# Designing a minibinder for an SprT-like domain-containing protein

The target is an SprT-like domain-containing protein.

Target sequence: MPTTHMTPAQARRETQALLDAHGLTGWKITFGTARTRNGSCCYRTRTINLSRTLMAFRSYDETMDTIRHEVAHALTPGHKHDRVWAAKCRELGGNGQRCNGIADEAKREQLTQLALWVGTCEHGKNFPRHRQPKRLQGWRCRCSEGSSPVTWRKTR

Starting binder sequence: NAALQAAFREFMDKQLDIAINIIYKEIPKMSSEEEKFKFLDKMNARHDRQERRLAKKLGVKSSVPASSQ

Predicted complex (target, then binder):
């Protein structure tokens, strides 16, 4: 199944619709070229920035999830990825998790403890493998925070 | 002038969509992540240069992103 990408015009429309629906007036939407962060929210300047570089590697739904995450930040100033932010993100139709759910996180930690090889991204997420990866360089994560390099280590 | 600023934004959004659609077609043809990012850097720089040049000619604000966050 082909994955439809979100264009910048679509992203501006989707972001503006959420801003309007939640009374966030005076907000700007900009498109940057960050390679490791899918988006950002600056409450002081009322700016949501989306990486048009990383949008080229993500599906429509993945970019829409980024938009929800950033608007949730605009609605919860002073909160990072805590439970206040997570509740707001779920209200907007997102999953409310920095990664997969709590059960998925616990399972990932158990698998990491047993795995022969573990990749770790700059966001702290682990990628357990039972065999050596085909290559040890060039891996990038797809965290909701953004794309970052994955560094591999052998556990034993 | 607000009307001119809005028309400029609409035009540049169309140009960005055209550019990104080209990028979406070309990226799958490339075999390495480095090649993909080099291509994206080139296309992004071309677009940003076009936007800055046109904004200057029209006397409107450019929206070329600044490094932040």
């Amino acid at each position: 199944m082909p994955t439809t990408h979100m264009t910048p015009a679509q992203a501006r429309r989707e972001t503006q619709a959420l801003l309007d629906a939640h009374g966030l007036t005076g907000w700007k939407i900009t498109f940057g070229t960050a390679r490791t962060r899918n988006g950002s929210c600056c409450y002081r300047t009322r700016t949501i920035n989306l990486s048009r570089t990383l949008m080229a590697f993500r599906s429509y739904d993945e970019t829409m999830d980024t938009i929800r995450h950033e608007v949730a930040h605009a609605l919860t100033p002073g909160h990072k990825h805590d439970r206040v932010w997570a509740a707001k993100c779920r209200e907007l139709g997102g999953n409310g998790q920095r990664c997969n759910g709590i059960a998925d996180e616990a399972k990932r930690e158990q698998l990491t403890q047993l795995a022969l090889w573990v990749g770790t991204c700059e966001h702290g997420k682990n990628f357990p493998r039972h065999r050596q990866p085909k290559r040890l360089q060039g891996w990038r994560c797809r965290c909701s925070e953004g794309s970052s390099p994955v560094t591999w280590r052998k556990t034993r | 002038n607000a009307a001119l600023q809005a028309a400029f934004r609409e035009f540049m959004d169309k140009q960005l969509d055209i550019a990104i659609n080209i990028i979406y077609k070309e990226i799958p043809k490339m075999s390495s992540e480095e090649e993909k990012f080099k291509f994206l850097d080139k296309m992004n720089a071309r677009h940003d240069r076009q936007e800055r040049r046109l904004a200057k000619k029209l006397g409107v604000k450019s929206s070329v992103p600044a490094s932040s966050q």

The structures here are modeled rather than measured, so read every effect on binding as a prediction.

## The binder's tail

What does S68A do in the loop at the binder's C-terminus? It is predicted to leave binding about the same. Neither serine nor alanine makes lasting contact with the target. The pose shifts and binder F37 comes to rest against target L54, but with no clear benefit, so the starting design stays.

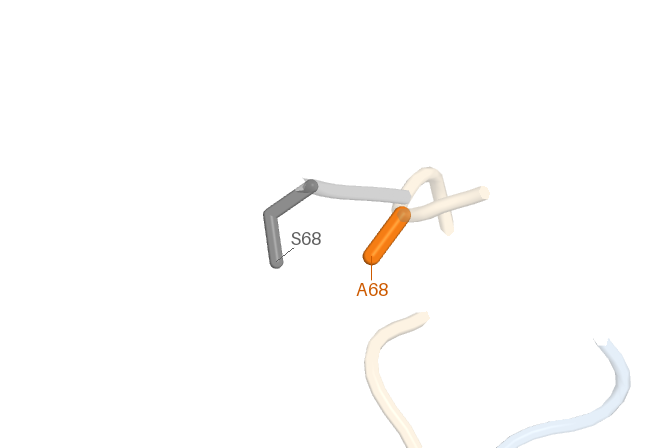
S68A, with no target residue near enough to draw; close-ups show the old side chain in gray, the new one in orange and target residues in blue. The close-ups each come from a single predicted structure, whose polar contacts are dashed; the text follows the consensus of the predictions, so the two can differ.

## Around target R52, R35 and A9

How does N44T, in the binder's second helix, affect binding? The mutation is computed to be unfavorable. Binder N44 lies against target T33 and R52 and hydrogen bonds to R52 and T53. Threonine is also polar, but shorter and branched near the backbone, so it probably cannot reach the same partners. The variant cannot be placed reliably on the target.

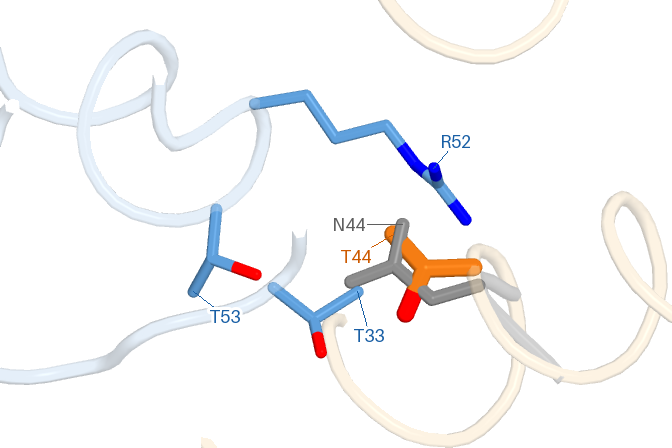
N44T overlaid on the earlier pose, with target T33, R52 and T53.

What about D48L, a turn further along? This variant is expected to be a weaker binder. Binder D48 forms a salt bridge with target R52. Leucine is similar in shape but uncharged, so losing that pairing is the likely cost, although the new pose is uncertain.

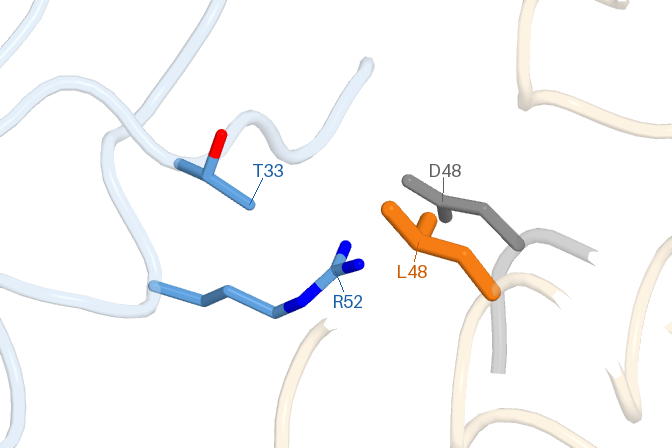
D48L beside target T33 and R52.

What happens with D41S, on the same face of the helix? It is predicted to impair binding. Binder D41 pairs with another target arginine, R35. No dependable pose emerges for the variant, but a short, neutral serine is presumably a poor substitute for a carboxylate.

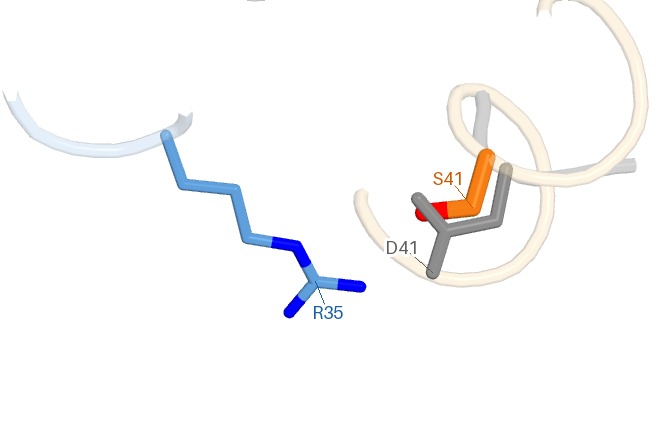
D41S overlaid on the earlier pose, with target R35.

How does D17N fare in the binder's first helix? It is predicted to be damaging, and the starting design remains the best design so far. Binder D17 touches target T7 and A9 and hydrogen bonds to the A9 backbone. A neutral amide may accept that bond less well than a charged carboxylate, though the variant's placement is too uncertain to tell.

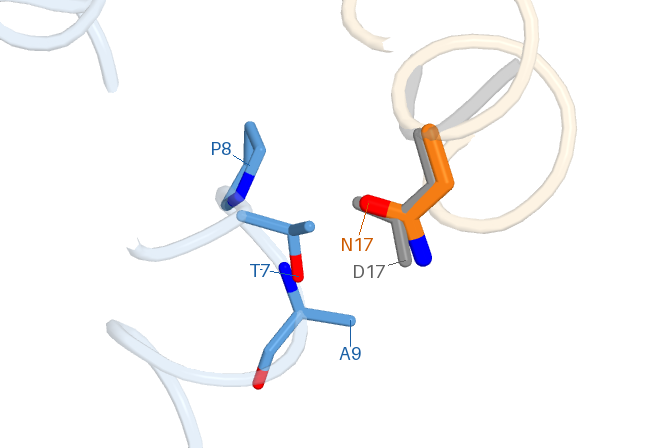
D17N overlaid on the earlier pose, with target T7, P8 and A9.

## Along the binder's second helix

What does E33L do near the start of the second helix? It is predicted to improve binding and is carried forward. Neither glutamate nor leucine holds a steady target contact in this comparison, so direct contacts do not explain the gain. The pose does shift, and trading a charge for a hydrophobic side chain may favor the new arrangement.

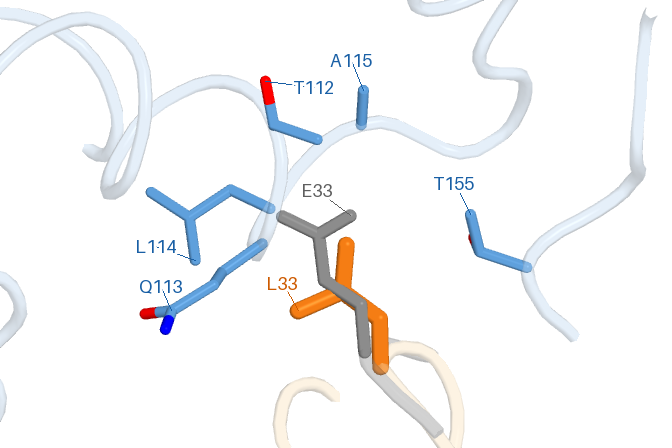
E33L in the new pose, with target T112, Q113, L114, A115 and T155.

With L33 in place, how does D48T fare? It is computed to be strongly unfavorable. Threonine offers a hydroxyl where binder D48 offers a negative charge to target R52. The variant has no reliable pose, but the result suggests that polarity alone cannot replace the salt bridge.

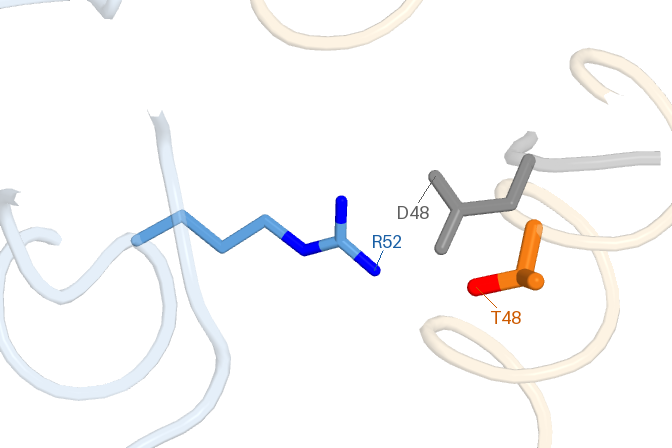
D48T beside target R52.

And D48A, a smaller side chain at the same spot? The variant is expected to be a weaker binder, and its position on the target is unresolved. Alanine is unlikely to crowd anything, yet like leucine and threonine it cannot pair with target R52. The missing charge is the simplest explanation for all three, and binder D48 stays.

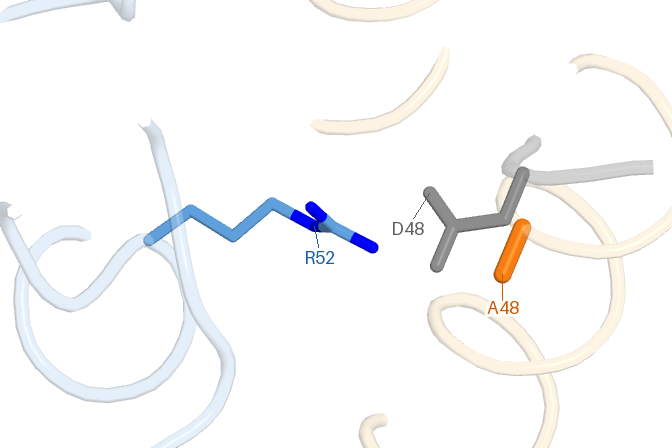
D48A beside target R52.

## The target's N-terminal stretch and its R52–F57 helix

What is the effect of Y24D, late in the first helix? It is predicted to impair binding. In the best design so far, binder Y24 hydrogen bonds to target H5 and leans on H5 and A56. Aspartate is probably too short to span that gap, though no trustworthy pose is available to check.

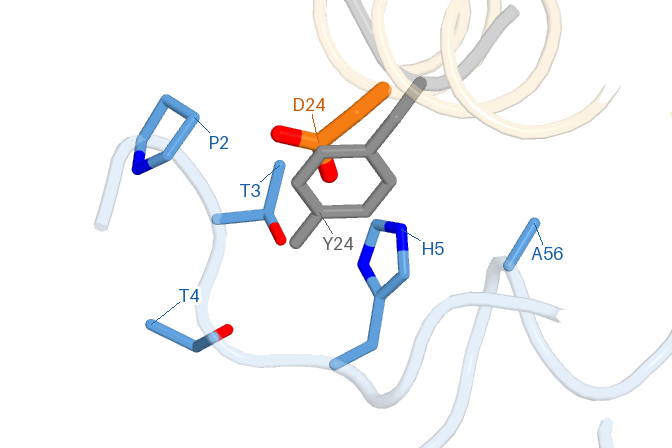
Y24D with target P2, T3, T4, H5 and A56.

What follows from L16G, in the middle of that helix? The mutation is computed to be unfavorable. Binder L16 nestles among target P8, F31 and R52. Glycine has no side chain to fill that space and also tends to loosen helices. Either effect could contribute, and the variant's binding mode is unclear.

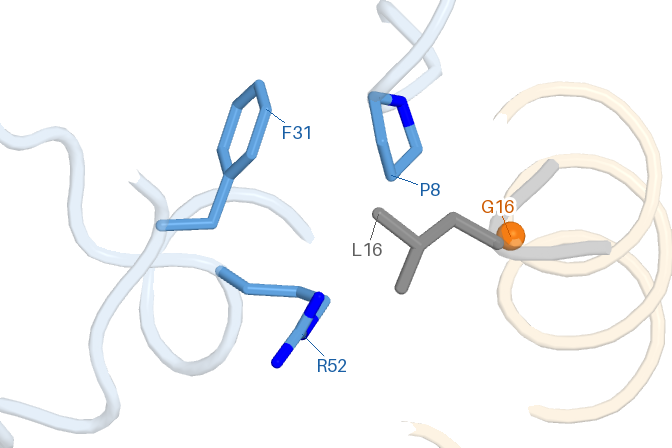
L16G with target P8, F31 and R52.

How does the second helix take L40R? This mutation is predicted to be severely damaging. Binder L40 sits against target T53 and the aromatic ring of F57. The arginine variant cannot be placed with confidence, but a long, charged side chain likely fits poorly in this largely nonpolar spot.

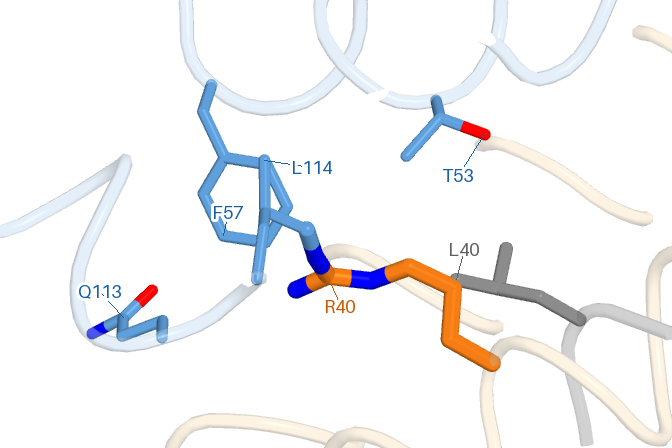
L40R with target T53, F57, Q113 and L114.

What does N44T do now that the binder carries L33? Once again it is predicted to impair binding. Binder N44 still hydrogen bonds to target R52 and T53, and the threonine variant again lacks a well-defined pose. The same result in both backgrounds strengthens the case that asparagine's reach and amide group matter. The best design so far still carries only E33L.

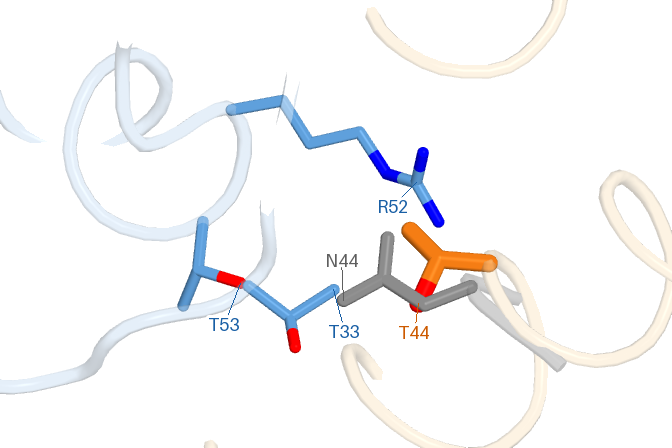
N44T laid onto the earlier design's pose, with target T33, R52 and T53.

What about L40I, which moves a branch in the side chain? The variant is expected to be a stronger binder, and I40 is kept alongside L33. Isoleucine touches the same target residues, T53 and F57, so the differences lie elsewhere. Binder Y24 gains a hydrogen bond to the target M6 backbone and binder E34 gains a salt bridge with target R35, while the backbone of binder N44 loses its hydrogen bond to target R52. The new shape may subtly reseat the binder.

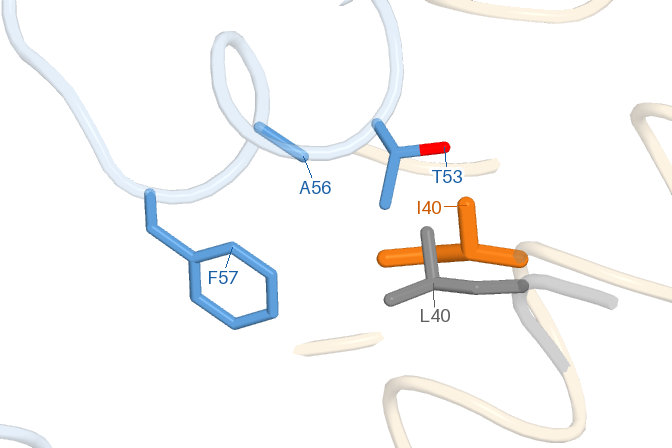
L40I with target T53, A56 and F57.

How does the opposite swap, I23L, play out in the first helix? It is predicted to be tolerated, with binding about unchanged. Binder I23 only grazes target A56, whereas leucine settles against it. Binder N21 gains a hydrogen bond to target H5, and the N44 backbone bond returns. However, the Y24 and E34 interactions just gained disappear, as does the packing of binder D13 against target R12. These changes seem to cancel out, and I23 stays.

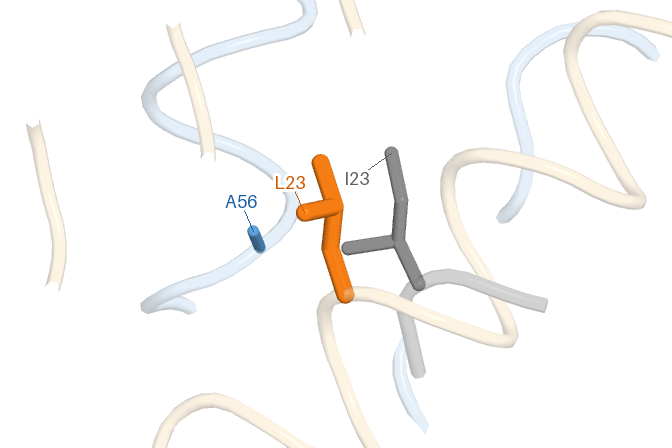
I23L beside target A56.

## The surface around target P8

What happens when L16E puts a charge in the first helix? It is predicted to impair binding greatly. Glutamate keeps leucine's contact with target P8 and hydrogen bonds to the target A9 backbone, but no longer touches target R52. The pose shifts: binder D13 trades its salt bridge with target R12 for one with target R13, and binder D17 loses a hydrogen bond to target T7. Binder I20 and I40 pick up some packing, apparently too little to offset a charge in a hydrophobic position.

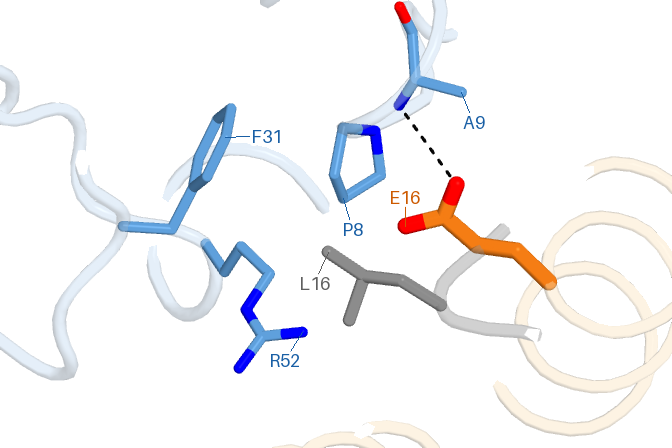
L16E with target P8, A9, F31 and R52.

What about the more conservative L16I? It is computed to be unfavorable, so L16 stays. Isoleucine touches target P8 but misses R52, and binder D13 no longer rests against target R12. Taken with glycine and glutamate, this suggests that the site needs leucine's particular reach as well as its hydrophobicity.

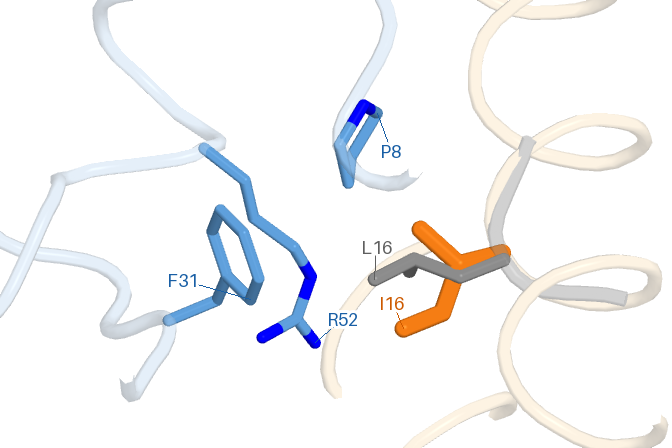
L16I with target P8, F31 and R52.

## Around target M55, A56 and F57

How does I40K fare in the second helix? The variant is expected to be a much weaker binder, and I40 is retained. Lysine replaces a compact hydrophobic contact with target T53 and F57, and no convincing pose results. As with arginine, the likely problem is a long, positively charged side chain where leucine and isoleucine can be buried comfortably.

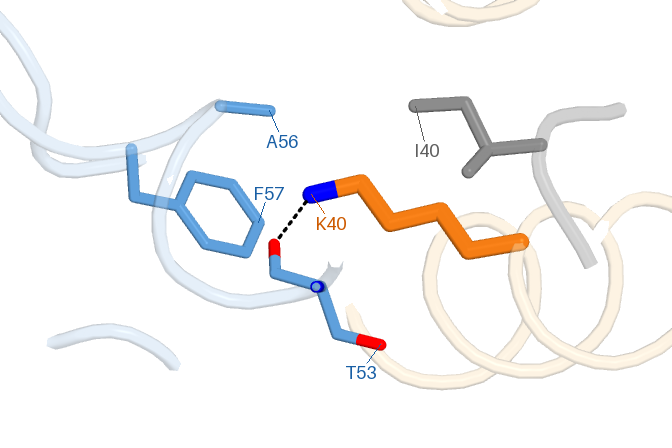
I40K with target T53, A56 and F57.

What does Y24R do in the first helix? It is predicted to improve binding greatly and is kept. Arginine preserves tyrosine's contacts with target H5 and A56 and its hydrogen bond to the M6 backbone. Where tyrosine lies against target M55, arginine hydrogen bonds to that residue's backbone. Binder I20 also gains contact with target M55 and A56, and binder D13 with target A9. Arginine's length and multiple hydrogen bond donors, which aspartate lacks, probably let it tie two target segments together better than tyrosine does.

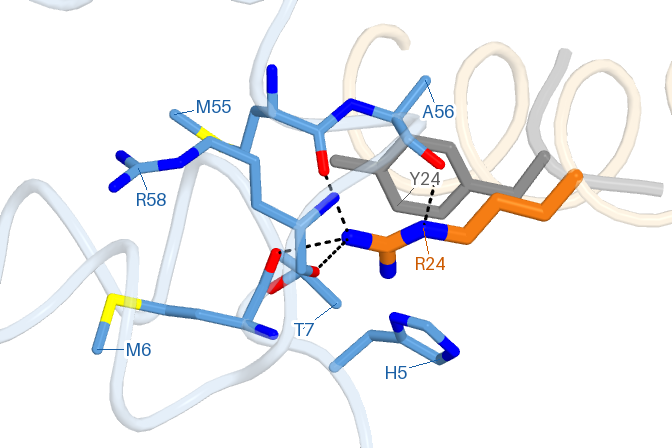
Y24R with target H5, M6, T7, M55, A56 and R58.

## The interface as a whole

The best design overall combines E33L, L40I and Y24R, and is expected to be a much stronger binder than the starting design.

Final binder sequence: NAALQAAFREFMDKQLDIAINIIRKEIPKMSSLEEKFKFIDKMNARHDRQERRLAKKLGVKSSVPASSQ

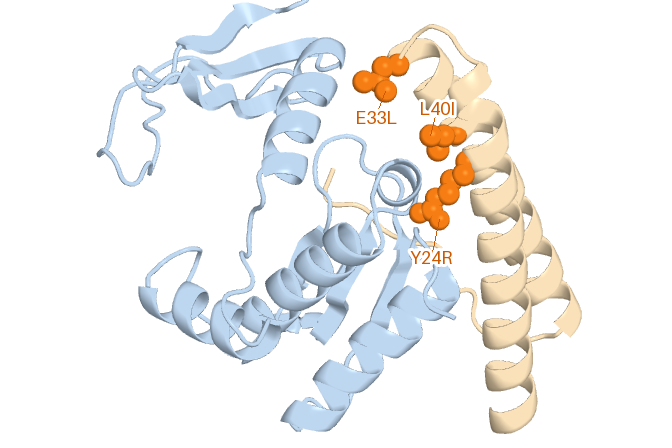
The final complex, with the target in pale blue, the binder in pale orange and side chains that differ from the start as orange spheres.

The predictions favor a hydrophobic center with carefully matched shapes: leucine at binder position 16 against target P8, F31 and R52, and isoleucine at position 40 against target T53 and F57. Binder I20, I27 and F37 extend this surface, though no trial tests them. Leucine is also favored over glutamate at position 33, and in the final model it touches target F57, Q110 and L114.

Around that center, the predictions favor specific polar partners. Binder D41 and D48 pair with target R35 and R52, and the untested D13 pairs with target R12. Binder D17 hydrogen bonds to target T7 and A9, binder N44 to target R52 and T53, and binder R24 to the backbones of target M6 and M55.

For stronger predicted binding, avoid neutralizing the binder's aspartates at 17, 41 and 48, shortening N44, or placing a short acidic residue at 24. Keep leucine at 16, where a negative charge is especially costly, and keep positive charges out of position 40.